A binder at this site on a DUF86 domain-containing protein from Bacillota faces a mixed surface. Greasy side chains lie among charged and polar ones, mostly on helices, and any polar group the binder buries needs a partner to replace water.

Target sequence: MVDKDILQRKLTFIDLKLRNLETLRLMERQEFLANFQFVDAAKYNLQVCIEALIDISNHVVARERWGIPGTSVDVVKLLVKHGVLNKDKELSLVQMVKFRNRIVHLYQEVDDNEIYRILQENLDDIRGFIQGVMATFIE

Starting nanobody (VHH): EVQLVESGGGLVQPGRSLTLSCAASGFTISNRIMGWYRQAPGKQRELVAAILGDITSYADSVKGRFTISRDNAKNSIYLQMNSLRPEDTALYYCAARGLGPGGGNYWGQGTQVTVSS

Folding the sequences together gives this model.
């Protein structure tokens, strides 16, 4: 069975990092792009937030015995297949996982403008993940 | 010592509103999943609503009528219950995830809500 204590701790971590990202979201574009410290904070908080999201997903898939995912993308798709995550969020969450891989492996290919766009457009996808896991497993 | 103290229950007519409060002590609610549960006579205790930060979830039977909220300064959570129905009649419990036996819920004593014409 899913370990509810692990879920609580990791969901709380994601929520905390999401609050940091919400603060950075409020900055004007030119101010954000002109300050490497804000850009680097956004990259770090996105990376660790998405890593915790993947960790939760792997834990859930393993404990529910929903198969053996080959990639982190596969594990997000399994959560959608089994109704934990809304189907209309699948594409954006998959893209967020792929984005985290680019930060980790291809750092200089990550465009600061792309970071700013993610702050403006994709934080609700992380919220939806928290809500889906909470609604499914916190009962 | 961990405590959860519910209040605000009572007898109300169908269609009316009621606000439940839960004051927590011995821990900080801000970093924890908190919830409201209810148990009607002869039924199992069921989740009504849960909250982590500002992210909430609701049972299908109460969506659109009930709202969970929290006030970190008062270390309290609330349940606003609108458009009450007789089937909402139950003993309502506040719960803190992770503080109970085996990492489960720690429970308050409950507050009774009775919806009757």
């Amino acid at each position: 069975m899913v370990d509810k204590d692990i879920l609580q701790r990791k969901l709380t971590f994601i929520d905390l990092k999401l609050r940091n990202l919400e603060t950075l979201r409020l900055m004007e574009r030119q101010e954000f792009l002109a300050n490497f410290q804000f850009v680097d904070a956004a990259k770090y908080n996105l990376q660790v937030c998405i890593e915790a999201l993947i960790d939760i997903s792997n834990h859930v898939v393993a404990r529910e015995r929903w198969g053996i995912p080959g990639t982190s993308v596969d594990v997000v798709k399994l959560l959608v297949k089994h109704g934990v995550l809304n189907k209309d969020k699948e594409l954006s969450l998959v893209q967020m996982v792929k984005f985290r891989n680019r930060i980790v492996h291809l750092y200089q290919e990550v465009d600061d403008n792309e970071i700013y766009r993610i702050l403006q457009e994709n934080l609700d996808d992380i919220r939806g993940f928290i809500q889906g896991v909470m609604a499914t497993f916190i009962e | 010592e961990v405590q959860l103290v519910e209040s605000g229950g009572g007898l109300v007519q169908p269609g009316r509103s009621l606000t439940l409060s839960c004051a927590a002590s011995g821990f900080t609610i801000s970093n924890r999943i908190m919830g409201w549960y209810r148990q009607a006579p002869g039924k199992q205790r069921e989740l009504v609503a849960a909250i982590l930060g500002d992210i909430t979830s609701y049972a299908d039977s109460v969506k659109g009528r009930f709202t969970i909220s929290r006030d970190n300064a008062k270390n309290s959570i609330y349940l606003q219950m609108n458009s009450l129905r007789p089937e909402d009649t139950a003993l309502y419990y506040c719960a803190a995830r992770g503080l109970g036996p085996g990492g489960g819920n720690y429970w308050g004593q409950g507050t009774q809500v009775t919806v009757s014409s």

All structures and outcomes here are computed rather than measured, with each change judged from a predicted interface. Numbering is sequential along each chain, and CDR1 to CDR3 are the nanobody's binding loops. Substitutions are made on the running best, initially the starting nanobody.

## Design 1

Does Ile33Thr/Ser57Gly/Gly98Asp raise, lower or preserve binding to the target?

Prediction: It lowers it sharply. In the starting nanobody, Ile33 in CDR1 rests against target Gln8, Met134 and Ile138, Ser57 in CDR2 meets target Ala135, and Gly98 in CDR3 grazes target Gln8. The variant cannot be placed reliably, and no single substitution can be blamed.

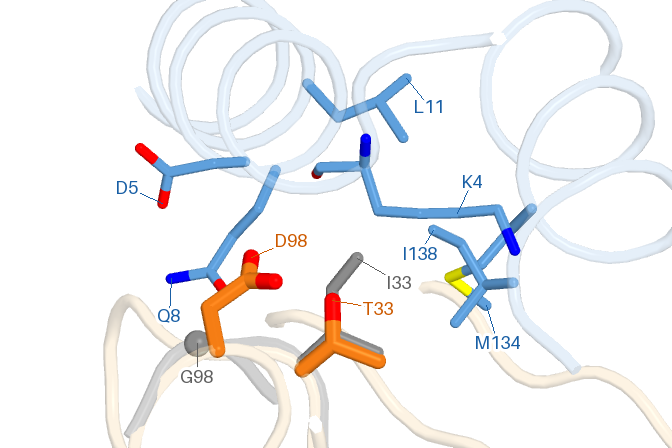
Gly98Asp and Ile33Thr laid onto the earlier pose, with old side chains gray, new ones orange, and target residues, including Asp5, Gln8 and Met134, blue. Throughout, dashed lines are the polar contacts of just the one model drawn; the description keeps to bonds found in a majority of the models.

## Design 2

Is the Leu52Phe variant an improvement over the running best?

Prediction: No, it is a large step backward. Leu52 in CDR2 lies against target Leu11, Thr12 and Asp15, and with phenylalanine no dependable complex emerges. The larger, stiffer ring may be hard to accommodate in this version of the interface.

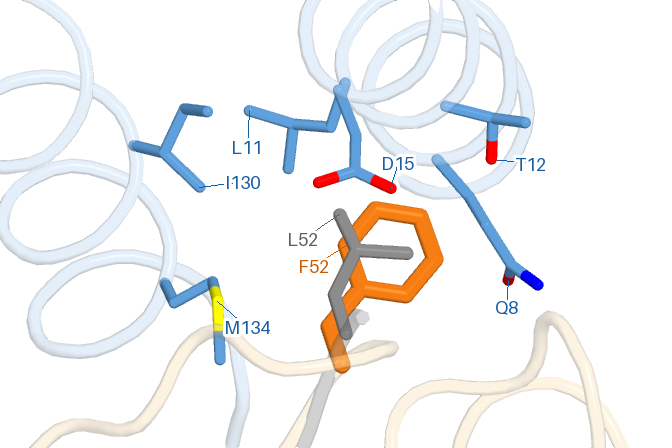
Leu52Phe beside target Leu11, Thr12, Asp15 and Met134.

## Design 3

Does Ile33Phe/Ala50Arg/Ile55Tyr bring about stronger binding?

Prediction: No, binding weakens greatly. Binder Ile33 and, marginally, Ala50 in CDR2 touch target Met134, while Ile55 in CDR2 covers target Arg127, Ile130 and Gln131. The variant's placement is uncertain, but three bulkier side chains, one charged, could crowd this patch.

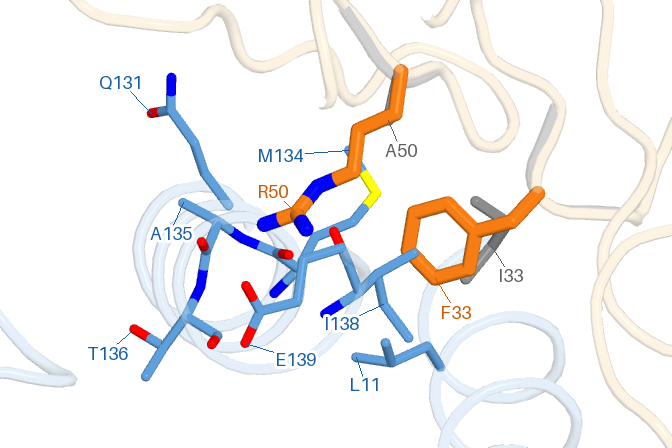
Ile33Phe and Ala50Arg on the earlier pose, near target Leu11, Met134 and Ile138.

## Design 4

Is the effect of Ala95Ile on affinity enhancing, neutral or detrimental?

Prediction: Strongly detrimental. Ala95 in CDR3 has no lasting contact with the target, and the variant finds no convincing fit. The contacts do not explain this loss.

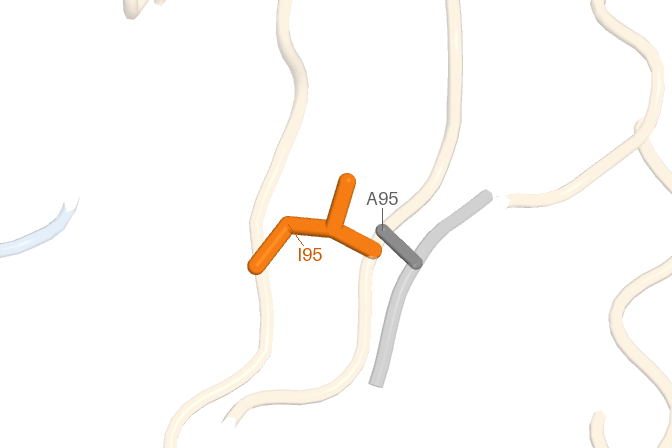
Ala95Ile, with no target residue close enough to be drawn.

## Design 5

Should you expect Asn31Arg/Leu52Phe/Gly53Asp to boost binding?

Prediction: No, expect a steep decline. Asn31 in CDR1 brushes target Gln8 and Thr12, and Gly53 in CDR2 brushes target Asp15 and Arg19. The new contacts are unresolved. Target Asp15 might repel the added aspartate, but Leu52Phe alone already does great harm in this background.

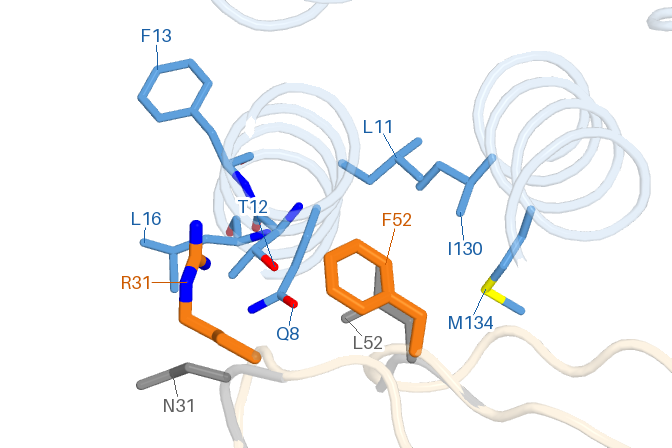
Leu52Phe and Asn31Arg on the earlier pose, near target Gln8, Leu11 and Thr12.

## Design 6

True or false: the Ile33Leu/Gly53Asn/Arg97Leu/Leu99Gln variant binds less tightly than the running best?

Prediction: False; it binds more tightly. Binder Leu33 keeps the packing against target Met134 and Ile138, and its backbone hydrogen-bonds to target Gln8. Binder Asn53 hydrogen-bonds to target Asp15, a natural pairing of amide and carboxylate.

In CDR3, Arg97 touches target Gln8 and bonds to the backbone of target Glu139; Leu97 instead makes a nonpolar contact with target Ile138. Binder Gln99 bonds through its backbone to target Asp5, where leucine has no steady partner. Binder Asn31, Tyr37 and Ser57 also gain contacts. The four substitutions share the credit, and all carry forward into the new running best.

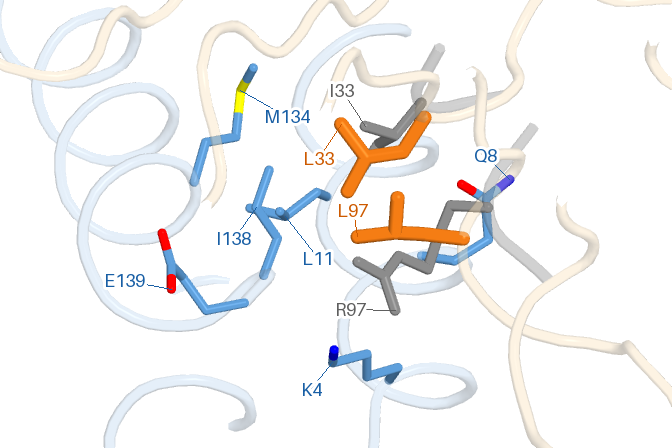
Ile33Leu and Arg97Leu beside target Gln8, Met134, Ile138 and Glu139.

## Design 7

Does Arg32Lys/Leu33Gln/Gly98Arg raise, lower or preserve binding?

Prediction: It lowers it severely. Arg32 in CDR1 skims target Gln8, and binder Gly98 skims target Lys4 and Asp5. No trustworthy pose results. Glutamine may substitute poorly for binder Leu33 against target Met134 and Ile138, or target Lys4 may repel the new arginine.

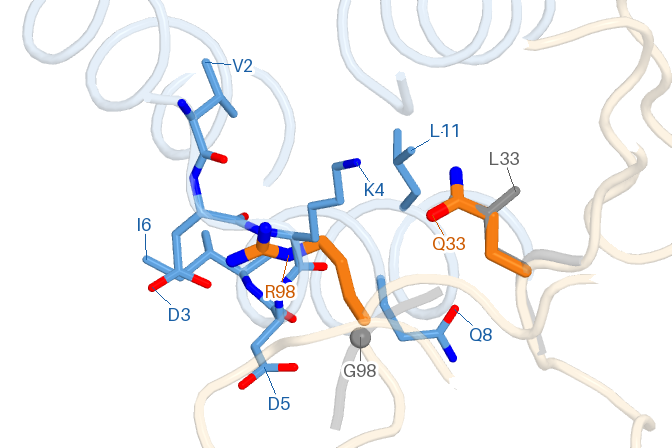
Leu33Gln and Gly98Arg on the earlier pose, near target Lys4, Asp5 and Gln8.

## Design 8

Is the Asn53Arg variant an improvement over the running best?

Prediction: No, it is a major setback. Binder Asn53 hydrogen-bonds to target Asp15. Arginine could in principle pair with that acid, yet the variant has no reliable placement. Its length, or repulsion from target Arg19, may be responsible.

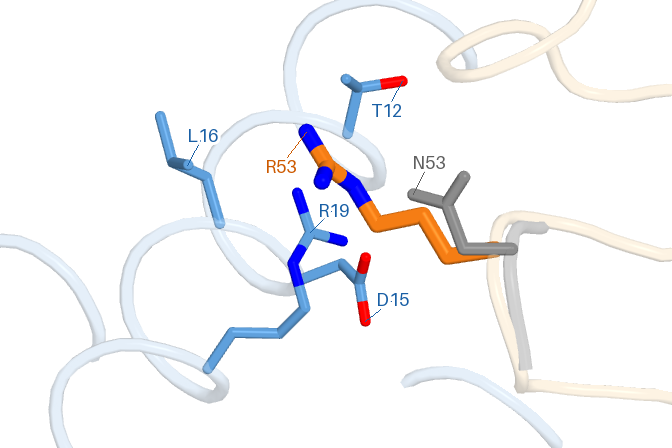
Asn53Arg on the earlier pose, near target Asp15 and Arg19.

## Design 9

Does Asn53Leu/Ile55Leu/Gly98Glu bring about stronger binding?

Prediction: No, binding becomes much weaker. Leucine cannot reproduce the side-chain bond from binder Asn53 to target Asp15, Ile55Leu reshapes the surface facing target Ile130, and Gly98Glu adds charge near target Lys4 and Asp5. With the complex unresolved, any of these could matter.

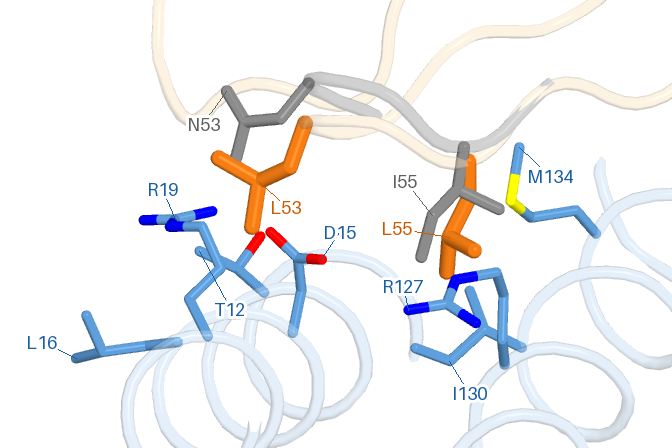
Ile55Leu and Asn53Leu on the earlier pose, near target Asp15, Arg127 and Ile130.

## Design 10

Is the effect of Leu52Phe/Ala95Ile/Gly100Asn on affinity enhancing, neutral or detrimental?

Prediction: Enhancing. Binder Phe52 keeps leucine's contacts with target Leu11, Thr12, Asp15 and Met134. Binder Ile95 reaches target Ile138, adding nonpolar packing that alanine lacks. In CDR3, Gly100 grazes target Asp5, whereas Asn100 has no steady contact. Framework Arg45 gains a salt bridge to target Glu139, while binder Asn31 and Tyr37 lose hydrogen bonds.

Leu52Phe and Ala95Ile each fail alone in the starting nanobody, so their value appears to depend on each other, on Gly100Asn or on the earlier substitutions. This design becomes the running best.

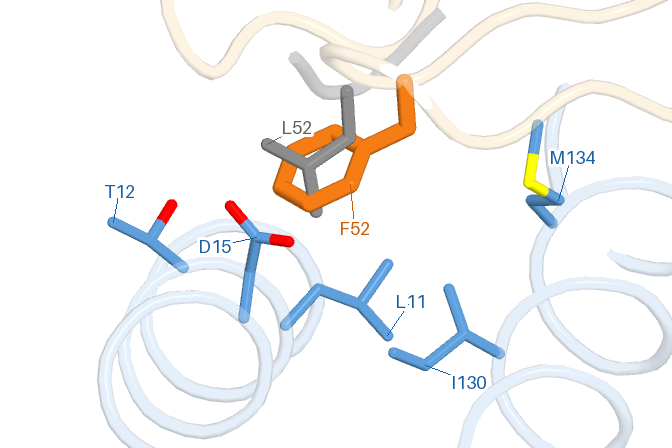
Leu52Phe beside target Leu11, Thr12, Asp15 and Met134.

## Design 11

Should you expect Arg32Ser/Leu33Met/Ile95Met/Gln99Tyr to boost binding?

Prediction: No, expect a large drop. Binder Leu33 and Ile95 both lean on target Ile138, while binder Arg32 and Gln99 make only glancing contacts. The variant settles into no credible pose. Flexible methionines may pack less well than branched side chains, though nothing isolates that effect.

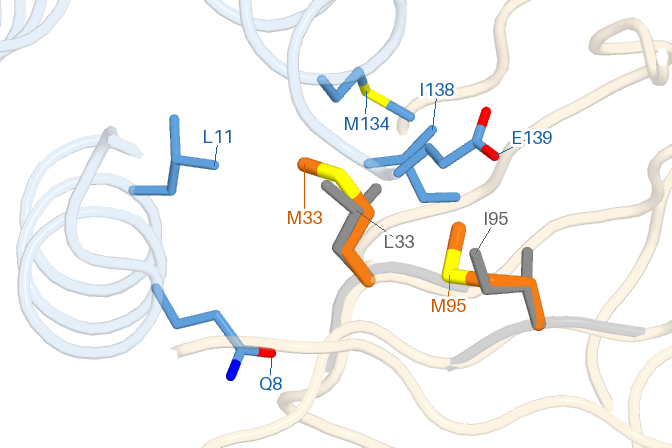
Leu33Met and Ile95Met on the earlier pose, near target Met134 and Ile138.

## Design 12

True or false: the Leu33Thr variant binds less tightly than the running best?

Prediction: False; it binds far more tightly. Binder Thr33 gives up target Ile138 but retains the contact with target Met134 and the backbone bond to target Gln8. Its hydroxyl adds a further hydrogen bond to that glutamine. Nearby, binder Asn31 regains backbone bonds to target Gln8 and Thr12, and binder Arg32 forms a salt bridge with target Asp5. Binder Arg45 loses its salt bridge, and binder Asn105 a hydrogen bond.

A small polar side chain plausibly lets CDR1 sit closer. Design 1 also contains Thr33, so its loss probably reflects the accompanying substitutions or the different background. Leu33Thr carries forward into the running best.

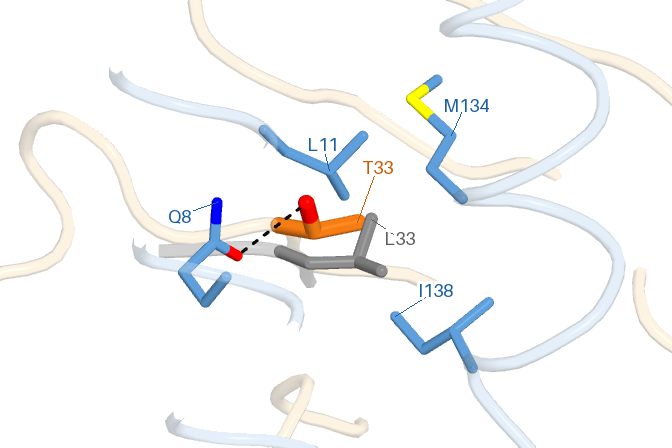
Leu33Thr beside target Gln8, Leu11, Met134 and Ile138.

## Design 13

Does Asn31Thr/Leu97Trp/Gly98Asn/Gly103Tyr raise, lower or preserve binding?

Prediction: It lowers it greatly. Binder Leu97 nestles among target Lys4, Gln8, Phe137 and Ile138, and Gly103 in CDR3 bonds backbone to backbone with target Lys4. The new arrangement is uncertain. Adding tryptophan and replacing two glycines could distort CDR3, while Asn31Thr could disturb the contact with target Thr12.

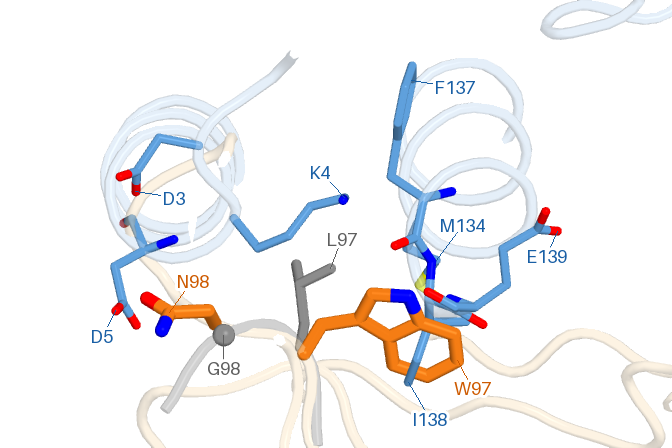
Leu97Trp and Gly98Asn on the earlier pose, near target Lys4, Phe137 and Ile138.

## Design 14

Is the Arg32His/Thr56Tyr/Asn105Asp variant an improvement over the running best?

Prediction: No, it is far worse. Histidine likely forfeits the salt bridge from binder Arg32 to target Asp5. Thr56 in CDR2 bonds through its backbone to target Gln131, and Asn105 in CDR3 bonds to the backbone of target Phe137 and Glu139. Aspartate lacks asparagine's donor group, another possible cause, though no dependable structure confirms it.

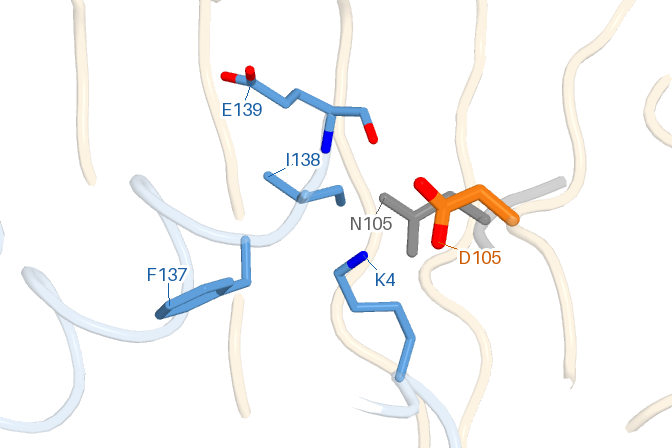
Asn105Asp on the earlier pose, near target Lys4, Phe137 and Glu139.

## Design 15

Does Thr33Asn/Ile55Asn/Ala96Met/Asn105Phe bring about stronger binding?

Prediction: No, binding weakens drastically. The design replaces the hydrogen-bonding side chains of binder Thr33 and Asn105, puts a polar group where binder Ile55 meets target Ile130 and Met134, and enlarges Ala96 in CDR3, which scarcely reaches target Ile138. It cannot be positioned with confidence, and several losses may combine.

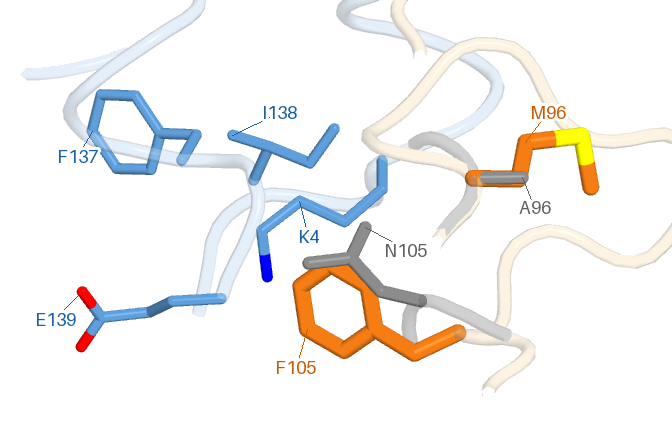
Asn105Phe and Ala96Met on the earlier pose, near target Lys4, Phe137 and Ile138.

## What this target wants

Design 12 is the overall best, with a confidently modelled interface and far better predicted binding than the start. It carries Ile33Thr/Leu52Phe/Gly53Asn/Ala95Ile/Arg97Leu/Leu99Gln/Gly100Asn.

Final sequence: EVQLVESGGGLVQPGRSLTLSCAASGFTISNRTMGWYRQAPGKQRELVAAIFNDITSYADSVKGRFTISRDNAKNSIYLQMNSLRPEDTALYYCIALGQNPGGGNYWGQGTQVTVSS

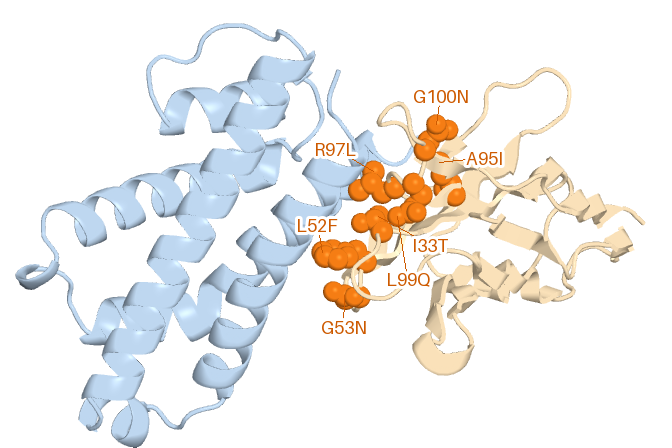
The final complex, with the target pale blue, the binder pale orange and side chains that differ from the start as orange spheres.

The predictions favor nonpolar packing edged by hydrogen bonds. Binder Phe52 and Ile55 cover target Ile130 and Met134, while the branched binder residues Ile95 and Leu97 join framework Tyr37 and Leu47 around target Ile138. Among polar contacts, the clearest preference is for a small hydroxyl side chain, binder Thr33, facing target Gln8. The predictions also favor keeping neutral amides at binder positions 53 and 105, for target Asp15 and the target's terminal backbone, and a positive charge at binder position 32 for target Asp5.

They disfavor arginine at binder position 53. Replacing binder Ile55 or Gly98, or adding aromatic bulk to CDR3, also looks risky, although that evidence comes only from combined substitutions. Context matters throughout: binder Thr33, Phe52 and Ile95 all appear in poor designs before appearing in the best one.